Mutating an antibody Fv against a heavy metal transporter

A histidine stands beside a cysteine in a loop of the target, a heavy metal transporter from the Parcubacteria group. From there the binding site runs along a helix bearing hydrophobic and acidic side chains, and takes in two other loops.

Target sequence: METMNITISGMHCASCSRLITMDLEDIGVVVKINEQHNTGEIVFDPGKITREKIFDQIRKTGYEARELVS

Starting Fv, heavy chain (HC) and light chain (LC): VH: QVQLLESGGKLVKPGGSLRLSCAASGFTISEYAMIWIRQAPGKGLEWISYINHDGSYIIYADSLMGRFTISRDNAKNSLYLQMNSLRTEDTAVYYCARNDIERIPGTDKKANQLHWGQGTLVTVSS VL: DIVMTQSPLSLPVTPGEPASISCRSSQSVLLNDGTTFLEWYLQKPGQSPQLLIYLASYRASGVPDRFSGSGSGTDFTLKISRVEAEDAGVYYCMQSFRFPETFGGGTKVEIK

Modelled complex:
Amino acid sequence: METMNITISGMHCASCSRLITMDLEDIGVVVKINEQHNTGEIVFDPGKITREKIFDQIRKTGYEARELVS
Amino acid sequence: QVQLLESGGKLVKPGGSLRLSCAASGFTISEYAMIWIRQAPGKGLEWISYINHDGSYIIYADSLMGRFTISRDNAKNSLYLQMNSLRTEDTAVYYCARNDIERIPGTDKKANQLHWGQGTLVTVSS
Amino acid sequence: DIVMTQSPLSLPVTPGEPASISCRSSQSVLLNDGTTFLEWYLQKPGQSPQLLIYLASYRASGVPDRFSGSGSGTDFTLKISRVEAEDAGVYYCMQSFRFPETFGGGTKVEIK
């Protein structure tokens, strides 16, 4: 299991964070979203799903995300 | 059975304060965002405030001009609206609502909907 | 804010006849995945609003099939194929796409 921190642009609605959460759950990914800061913490198994597929799923929901690199 | 029951509405004078309560039953409020919506007599519906599930993110309608404060007490399964500096134009039925998003059976689509309380009447008059 | 405009404001209908209500949004309420965040509510006299239609065209549980919704983007329609006495009330469209959620001004359906 790995943890990835992301920023999510376009979260401007009451449903935005929940929609992203449910769409990631559909591909087996758990996220904790911070609406105030437009960030998310994603926990996933890199042996089962790639970063690219996670970002593709978020993009299909209609939002843009990128990894926060330290 | 999911229910929301507002209370605390009464007659107050302009410039006064009032605290509304919304008691939830049949579900755990801590899992949901909550909204206050009001309706002036003979008028349409106006969204006034939103609070996310843990209270870390709160939004108000600009028309409130900072006079109202939304809060929640998840341990008491309750939502609140503190109203200060009340004006006659604040006269309305006040509804609390649960912000729902549910999967549509047999599809990959998700429904956004509100579950409304019964409303409580606030009258601001001399 | 997204402005929601309903027409007509008042709609007297004879029982058994059809009714049609229009709602227009000032901006698209369509998400990139095709999801349309447009709801229809009915407020019967003395009651809180009740959900009729979600995602522009899906009937909520327990809503009769005489109610149908259509439209996308910015133009939406609610139709009642044969109006019944219990359908009297004020109909509101609501967008849930962007804060703040906003409502149309309402259409009062009166049964003659």
């Amino acid at each position: 299991m790995e943890t990835m921190n992301i920023t999510i642009s376009g979260m401007h609605c009451a449903s935005c964070s929940r929609l992203i959460t449910m769409d990631l759950e559909d591909i087996g990914v758990v996220v904790k979203i911070n609406e105030q800061h437009n960030t998310g913490e994603i926990v996933f198994d890199p042996g089962k799903i790639t970063r690219e597929k996670i970002f593709d799923q978020i993009r299909k929901t209609g939002y843009e995300a990128r990894e926060l690199v330290s | 059975q999911v229910q929301l029951l507002e209370s605390g509405g009464k007659l107050v004078k302009p410039g006064g304060s009032l605290r509304l309560s919304c008691a939830a039953s049949g579900f755990t409020i801590s899992e949901y965002a909550m909204i206050w919506i009001r309706q002036a007599p003979g008028k349409g519906l106006e969204w006034i405030s939103y609070i996310n599930h843990d209270g870390s993110y709160i939004i108000y309608a600009d028309s409130l001009m900072g006079r109202f404060t939304i809060s929640r007490d998840n341990a008491k399964n309750s939502l609140y609206l503190q109203m200060n500096s009340l004006r006659t134009e604040d006269t309305a039925v006040y509804y609390c609502a649960r912000n729902d998003i549910e999967r549509i059976p047999g599809t990959d689509k998700k429904a956004n909907q509100l579950h409304w309380g019964q409303g409580t009447l606030v009258t601001v008059s001399s | 804010d997204i402005v929601m405009t309903q027409s007509p404001l008042s709609l007297p209908v004879t029982p058994g006849e059809p009714a049609s209500i229009s709602c227009r949004s000032s901006q698209s309420v369509l998400l990139n995945d095709g999801t349309t965040f447009l709801e229809w509510y009915l407020q019967k006299p003395g009651q809180s609003p009740q959900l009729l239609i979600y995602l522009a065209s899906y009937r909520a549980s327990g809503v009769p099939d005489r109610f149908s919704g259509s439209g996308s983007g910015t133009d939406f329609t609610l139709k009642i194929s044969r109006v019944e006495a219990e359908d009297a009330g004020v109909y509101y469209c609501m967008q849930s796409f962007r804060f703040p959620e906003t409502f149309g001004g309402g259409t009062k359906v009166e049964i003659k």

All structures and effects described here are model predictions, untested by experiment. Numbering is sequential along each chain, not by an antibody scheme, and the template is the best design so far.

At the start, CDR-H3 lies along the target helix, where HC Arg103 and HC Lys110 form salt bridges. CDR-H2 meets target Ala14, Glu35 and Gln36, while LC Phe99 in CDR-L3 rests on the loop carrying target His12.

1. The first design has isoleucine in place of LC Arg98, a CDR-L3 residue that lies against target His12. Predicted binding is greatly reduced. The complex cannot be modelled reliably, so the new contacts are unknown. A branched, hydrophobic side chain may be a poor substitute for a flexible, polar one beside the histidine.

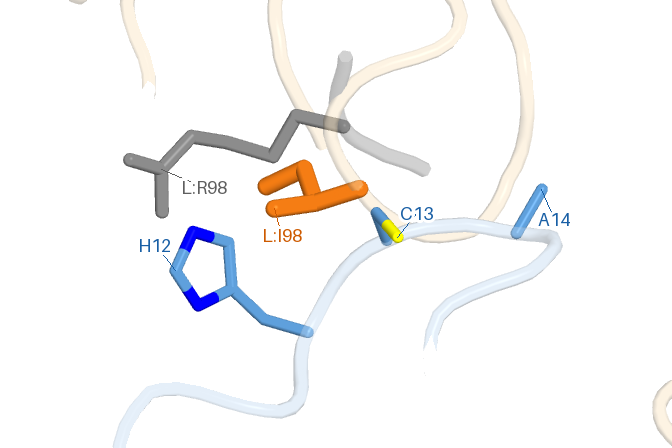
Isoleucine (orange) in place of LC Arg98 (gray), with target His12, Cys13 and Ala14 (blue). In every panel, a dashed line is a polar contact in that particular model; the text counts only contacts that most of the models share.

2. This design puts histidine in place of HC Tyr50, which contacts target Ala14 from CDR-H2, and leucine in place of HC Asn99, which grazes target Ala14 and Ser15 from CDR-H3. The pair is predicted to be strongly deleterious. No dependable structure emerges, and either the smaller ring or the nonpolar leucine could be responsible.

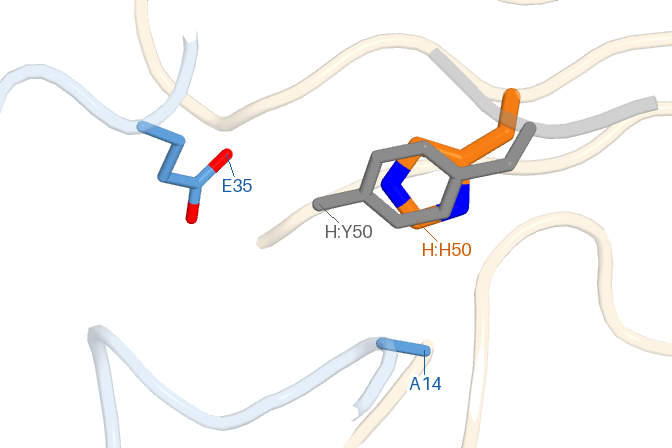
Histidine in place of HC Tyr50, with target Ala14 and Glu35.

3. CDR-L3 receives tyrosine in place of LC Phe97 and glutamine in place of LC Arg98. The phenylalanine brushes target His12 and Cys13, and the arginine leans on that histidine. Predicted binding is reduced. With the binding mode uncertain, the effects of the added hydroxyl and the lost charge cannot be separated.

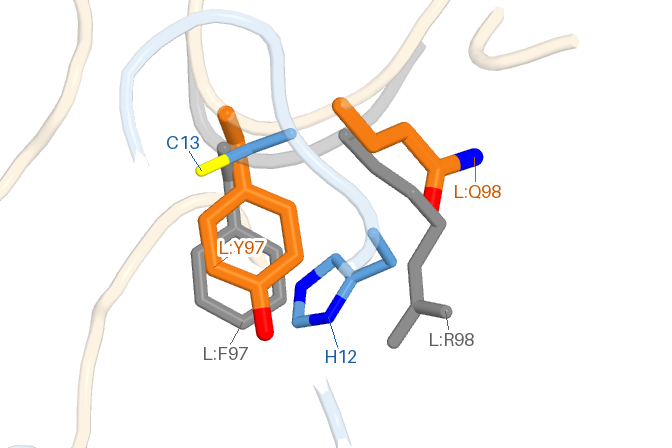
Tyrosine in place of LC Phe97 and glutamine in place of LC Arg98, with target His12 and Cys13.

4. Next comes isoleucine in place of LC Phe37, whose ring reaches from CDR-L1 to target Leu19 on the helix. The mutation is predicted to diminish binding sharply, and the antibody cannot be placed with confidence. Both residues are hydrophobic, so the ring's size and flatness probably matter, perhaps in supporting the neighbouring antibody loops.

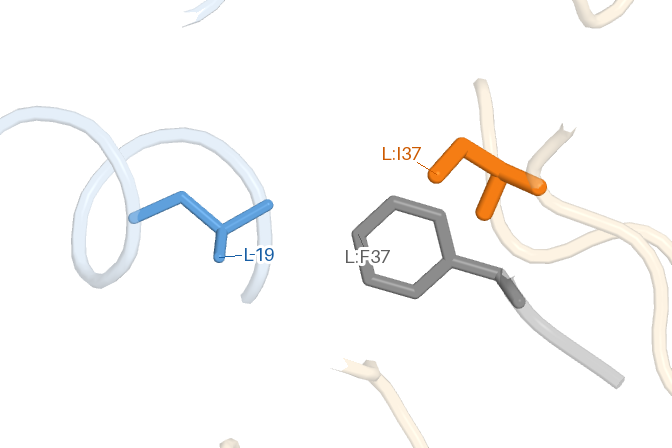
Isoleucine in place of LC Phe37, with target Leu19.

5. This design has arginine in place of HC Asn99, which only skims target Ala14 and Ser15. Predicted binding is improved, and the design becomes the template. Arginine touches the same residues just as lightly. Elsewhere LC Asp33 settles against target Thr61, while HC Ile101 leaves target Leu19 and LC Asn32 leaves target Gly62. Direct contacts do not explain the gain, which may come from a shift in how the loops sit.

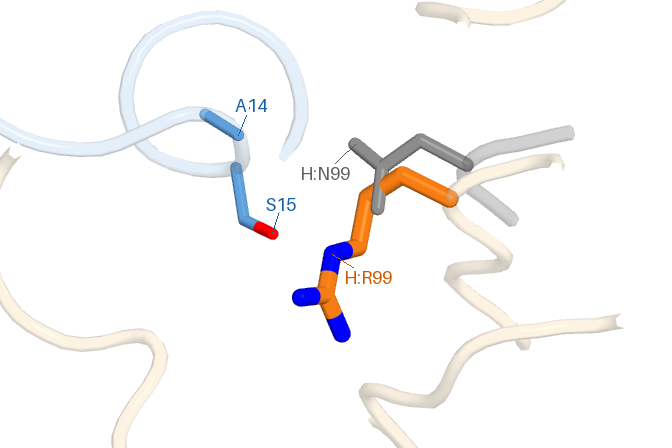
Arginine in place of HC Asn99, with target Ala14 and Ser15.

6. In CDR-H2, aspartate goes in place of HC Asn52, which lies against target Glu35 and hydrogen-bonds to it. This is predicted to be highly deleterious, leaving no trustworthy model of the complex. Aspartate has nearly the shape of asparagine, but it lacks the amide's hydrogen-bond donor, and its negative charge probably repels the glutamate.

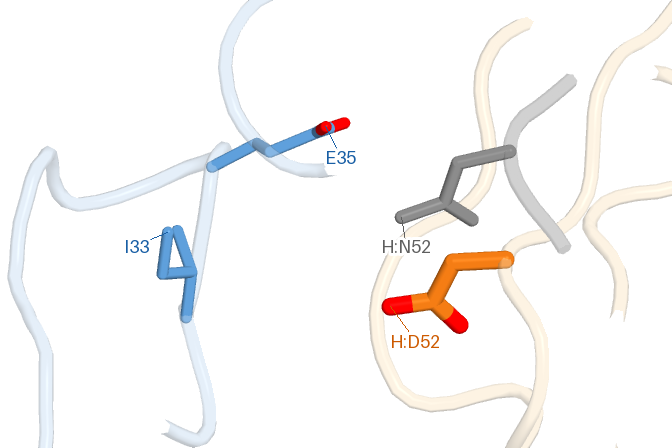
Aspartate in place of HC Asn52, with target Ile33 and Glu35.

7. Here leucine stands in place of HC Arg103. This CDR-H3 arginine rests on target Met22, hydrogen-bonds to its backbone and forms salt bridges with target Glu25 and Asp26. Predicted binding is severely reduced, and the new contacts cannot be established. Leucine might suit the methionine's side chain, but it can supply none of the polar interactions, which is the likely cost.

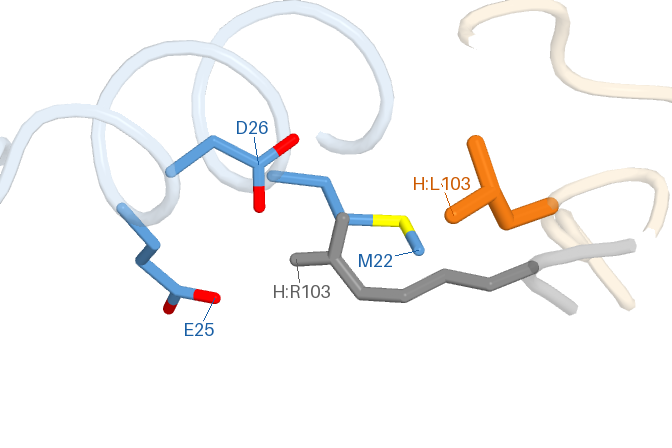
Leucine in place of HC Arg103, overlaid on the template's pose, with target Met22, Glu25 and Asp26.

8. The next design puts glycine in place of HC Arg99, which lightly touches target Ala14 and Ser15. It is predicted to diminish binding greatly. Glycine grazes only target Ser15. HC Asp100 now meets target Arg18 and LC Asn32 returns to target Gly62, but HC Tyr50 loses a hydrogen bond that it makes to target Glu35 in the template. Removing the side chain may loosen the base of CDR-H3 and disturb its neighbours.

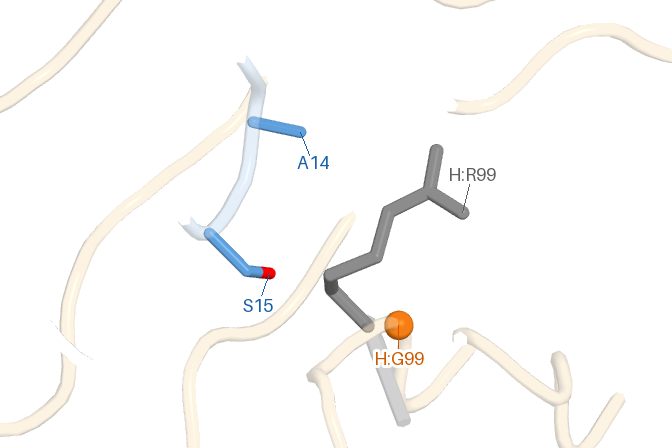
Glycine in place of HC Arg99, with target Ala14 and Ser15.

9. Isoleucine is tried in place of HC Arg103, the partner of target Met22, Glu25 and Asp26. The mutation is predicted to be strongly deleterious, with no reliable placement of the antibody. Two hydrophobic replacements have now fared alike, suggesting that this acidic end of the helix calls for positive charge and hydrogen-bond donors.

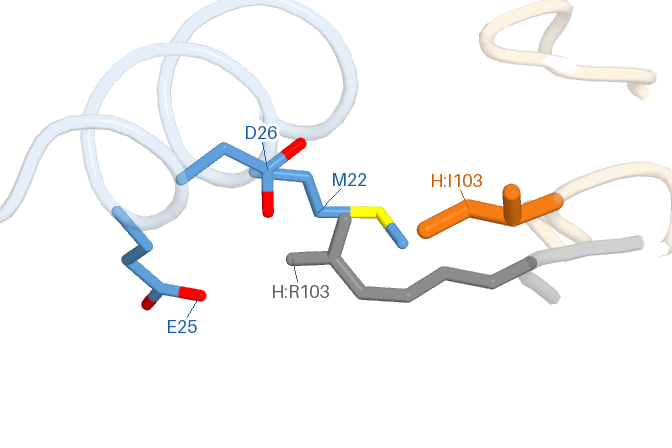
Isoleucine in place of HC Arg103, overlaid on the template's pose, with target Met22, Glu25 and Asp26.

10. This design combines tyrosine in place of HC Gln113, a CDR-H3 residue with no consistent target contact, and glutamine in place of LC Arg98, which lies against target His12. Together they are predicted to boost binding, and both enter the template. The tyrosine makes no lasting contact either, and the new glutamine still leans on the histidine, so contacts do not explain the gain. Neither mutation can be credited alone, although LC position 98 appears able to do without a positive charge.

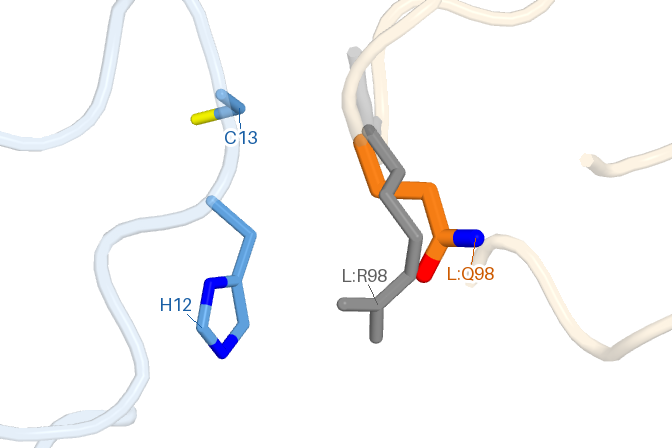
Glutamine in place of LC Arg98, with target His12 and Cys13.

11. In CDR-L1, histidine goes in place of LC Leu31, which sits against the target loop at Gly62 and Tyr63. The mutation is predicted to be beneficial and joins the template. Histidine keeps both contacts and adds a hydrogen bond to the backbone of target Thr61. LC Asn32 gains one to the backbone of target Gly62, while LC Phe37 parts from target Leu19. A polar ring probably suits this spot because it can both cover the loop and pair with its backbone.

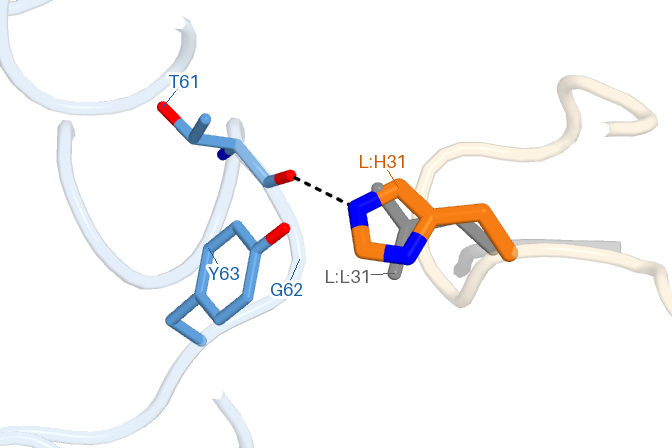
Histidine in place of LC Leu31, with target Thr61, Gly62 and Tyr63.

12. Glutamate in place of HC Lys109 reverses the charge of a CDR-H3 residue that has no persistent contact with the target. Predicted binding is essentially unchanged, and the template keeps its lysine. The glutamate finds no steady partner either, which probably explains why charge matters so little here.

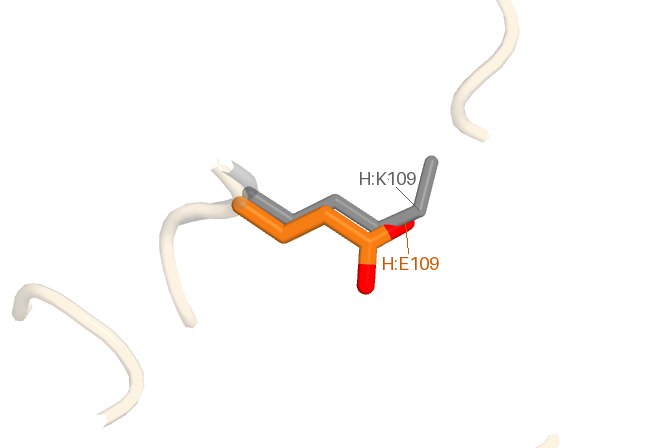
Glutamate in place of HC Lys109, with no target residue near enough to be drawn.

13. Asparagine in place of HC Arg99 restores the starting residue at a position that now just brushes target Ala14. Predicted binding is much reduced. Asparagine makes the same faint contact, HC Tyr50 gains a hydrogen bond to the backbone of target Ala14, and HC Asn112 presses against target Ser15. These added contacts do not account for the loss, again suggesting that arginine helps indirectly.

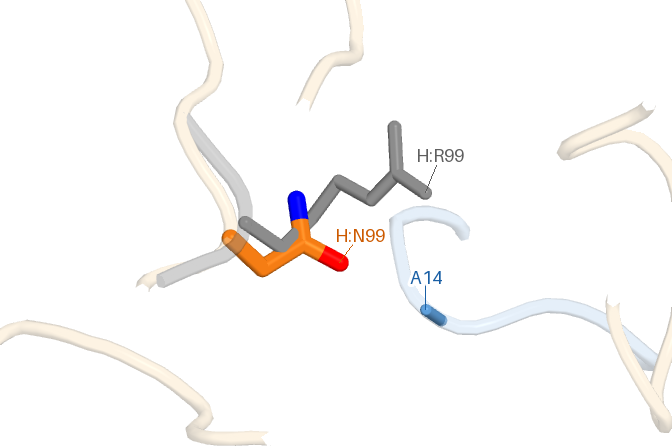
Asparagine in place of HC Arg99, with target Ala14.

14. This design has phenylalanine in place of HC Tyr50 and glutamate in place of HC Arg103. The tyrosine contacts target Ala14 and hydrogen-bonds to target Glu35, while the arginine engages target Met22 and Asp26. The combination is predicted to be severely deleterious and yields no dependable complex. Phenylalanine lacks the bonding hydroxyl, and glutamate brings negative charge to an acidic patch; either or both may be to blame.

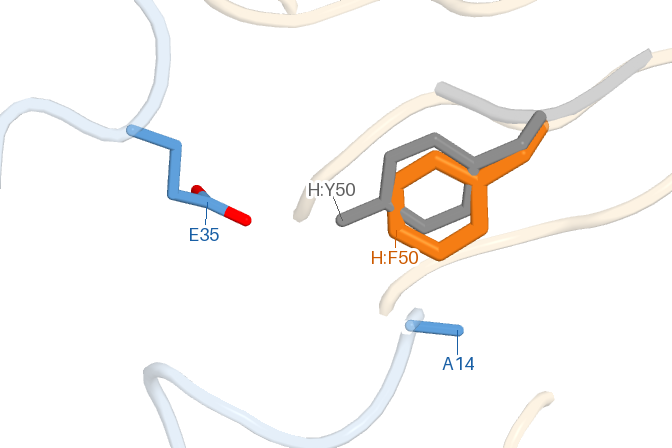
Phenylalanine in place of HC Tyr50, overlaid on the template's pose, with target Ala14 and Glu35.

15. Threonine in place of HC Tyr50 changes only this partner of target Ala14 and Glu35. It is predicted to diminish binding steeply. Threonine scarcely reaches the alanine and makes no bond to the glutamate, and LC Gln98 loses contact with target His12. A hydroxyl seems of little use here without the long aromatic side chain that positions it.

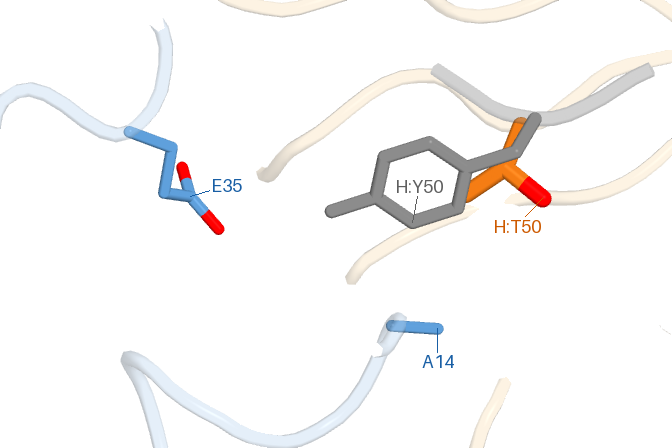
Threonine in place of HC Tyr50, with target Ala14 and Glu35.

16. In CDR-H3, lysine goes in place of HC Ile101, which nestles against target Ser15 and Arg18. Predicted binding is greatly reduced, and the arrangement of the complex is uncertain. Lysine probably gives up compact hydrophobic packing while bringing a positive charge close to the target arginine.

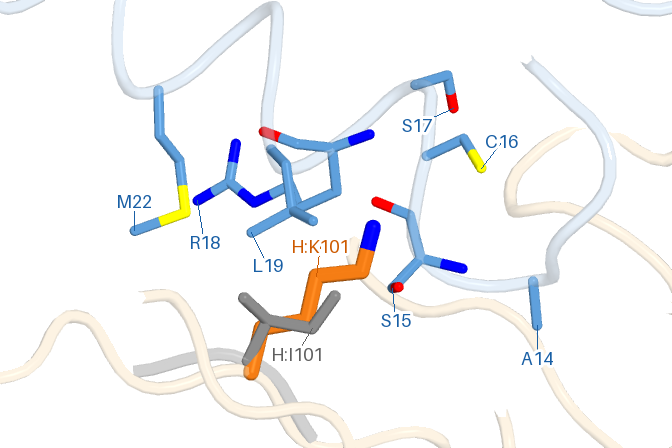
Lysine in place of HC Ile101, overlaid on the template's pose, with target residues including Ser15, Arg18, Leu19 and Met22.

17. This design puts isoleucine in place of HC Asn112, a CDR-H3 residue that hydrogen-bonds to target Ser15. The mutation is predicted to be highly deleterious. No reliable structure is obtained, but isoleucine's side chain cannot make that bond, and its branching may crowd the serine.

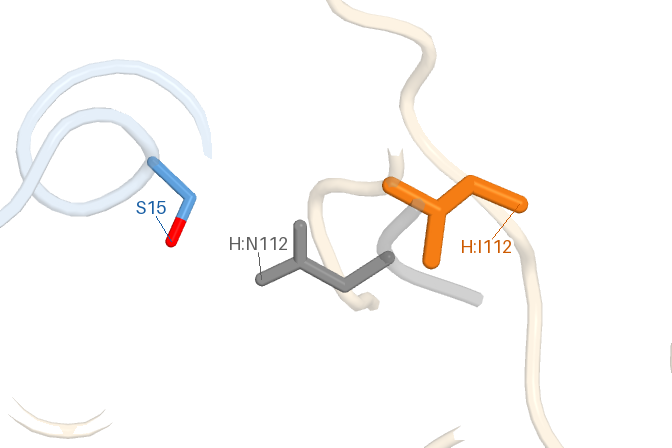
Isoleucine in place of HC Asn112, overlaid on the template's pose, with target Ser15.

The best design overall is design 11, whose predicted binding is greatly improved over the start and whose interface is modelled with confidence. It carries arginine in place of HC Asn99, tyrosine in place of HC Gln113, histidine in place of LC Leu31 and glutamine in place of LC Arg98.

Final sequence: VH: QVQLLESGGKLVKPGGSLRLSCAASGFTISEYAMIWIRQAPGKGLEWISYINHDGSYIIYADSLMGRFTISRDNAKNSLYLQMNSLRTEDTAVYYCARRDIERIPGTDKKANYLHWGQGTLVTVSS VL: DIVMTQSPLSLPVTPGEPASISCRSSQSVLHNDGTTFLEWYLQKPGQSPQLLIYLASYRASGVPDRFSGSGSGTDFTLKISRVEAEDAGVYYCMQSFQFPETFGGGTKVEIK

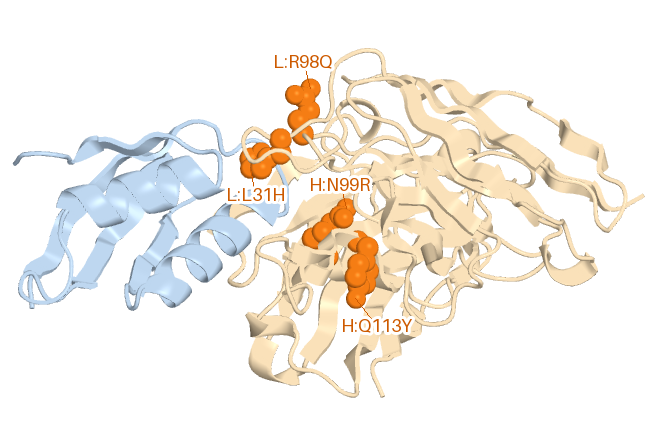
The final complex, with the target pale blue, the binder pale orange and the side chains that differ from the start as orange spheres.

Along the target helix, the predictions favor positive charge facing the acidic end, where HC Arg103 pairs with target Asp26 and HC Lys110, never mutated, with target Asp23. Nearer the start of the helix, they favor hydrophobic HC Ile101 beside target Arg18 and the amide of HC Asn112 at target Ser15. Target Glu35 is best served by hydrogen-bond donors, HC Tyr50 and HC Asn52.

On the light chain, the predictions favor the polar ring of LC His31 against the loop at target Gly62, and a flexible, polar residue at LC position 98 beside target His12. LC Phe99, also never mutated, covers that histidine and shares a backbone hydrogen bond with it. HC Arg99 and aromatic LC Phe37 are preferred too, despite little direct contact in the final model. The predictions argue against acids facing the target's acids, lysine beside target Arg18, hydrophobic replacements for hydrogen-bonding residues, and smaller side chains at HC positions 50 and 99 or LC position 37.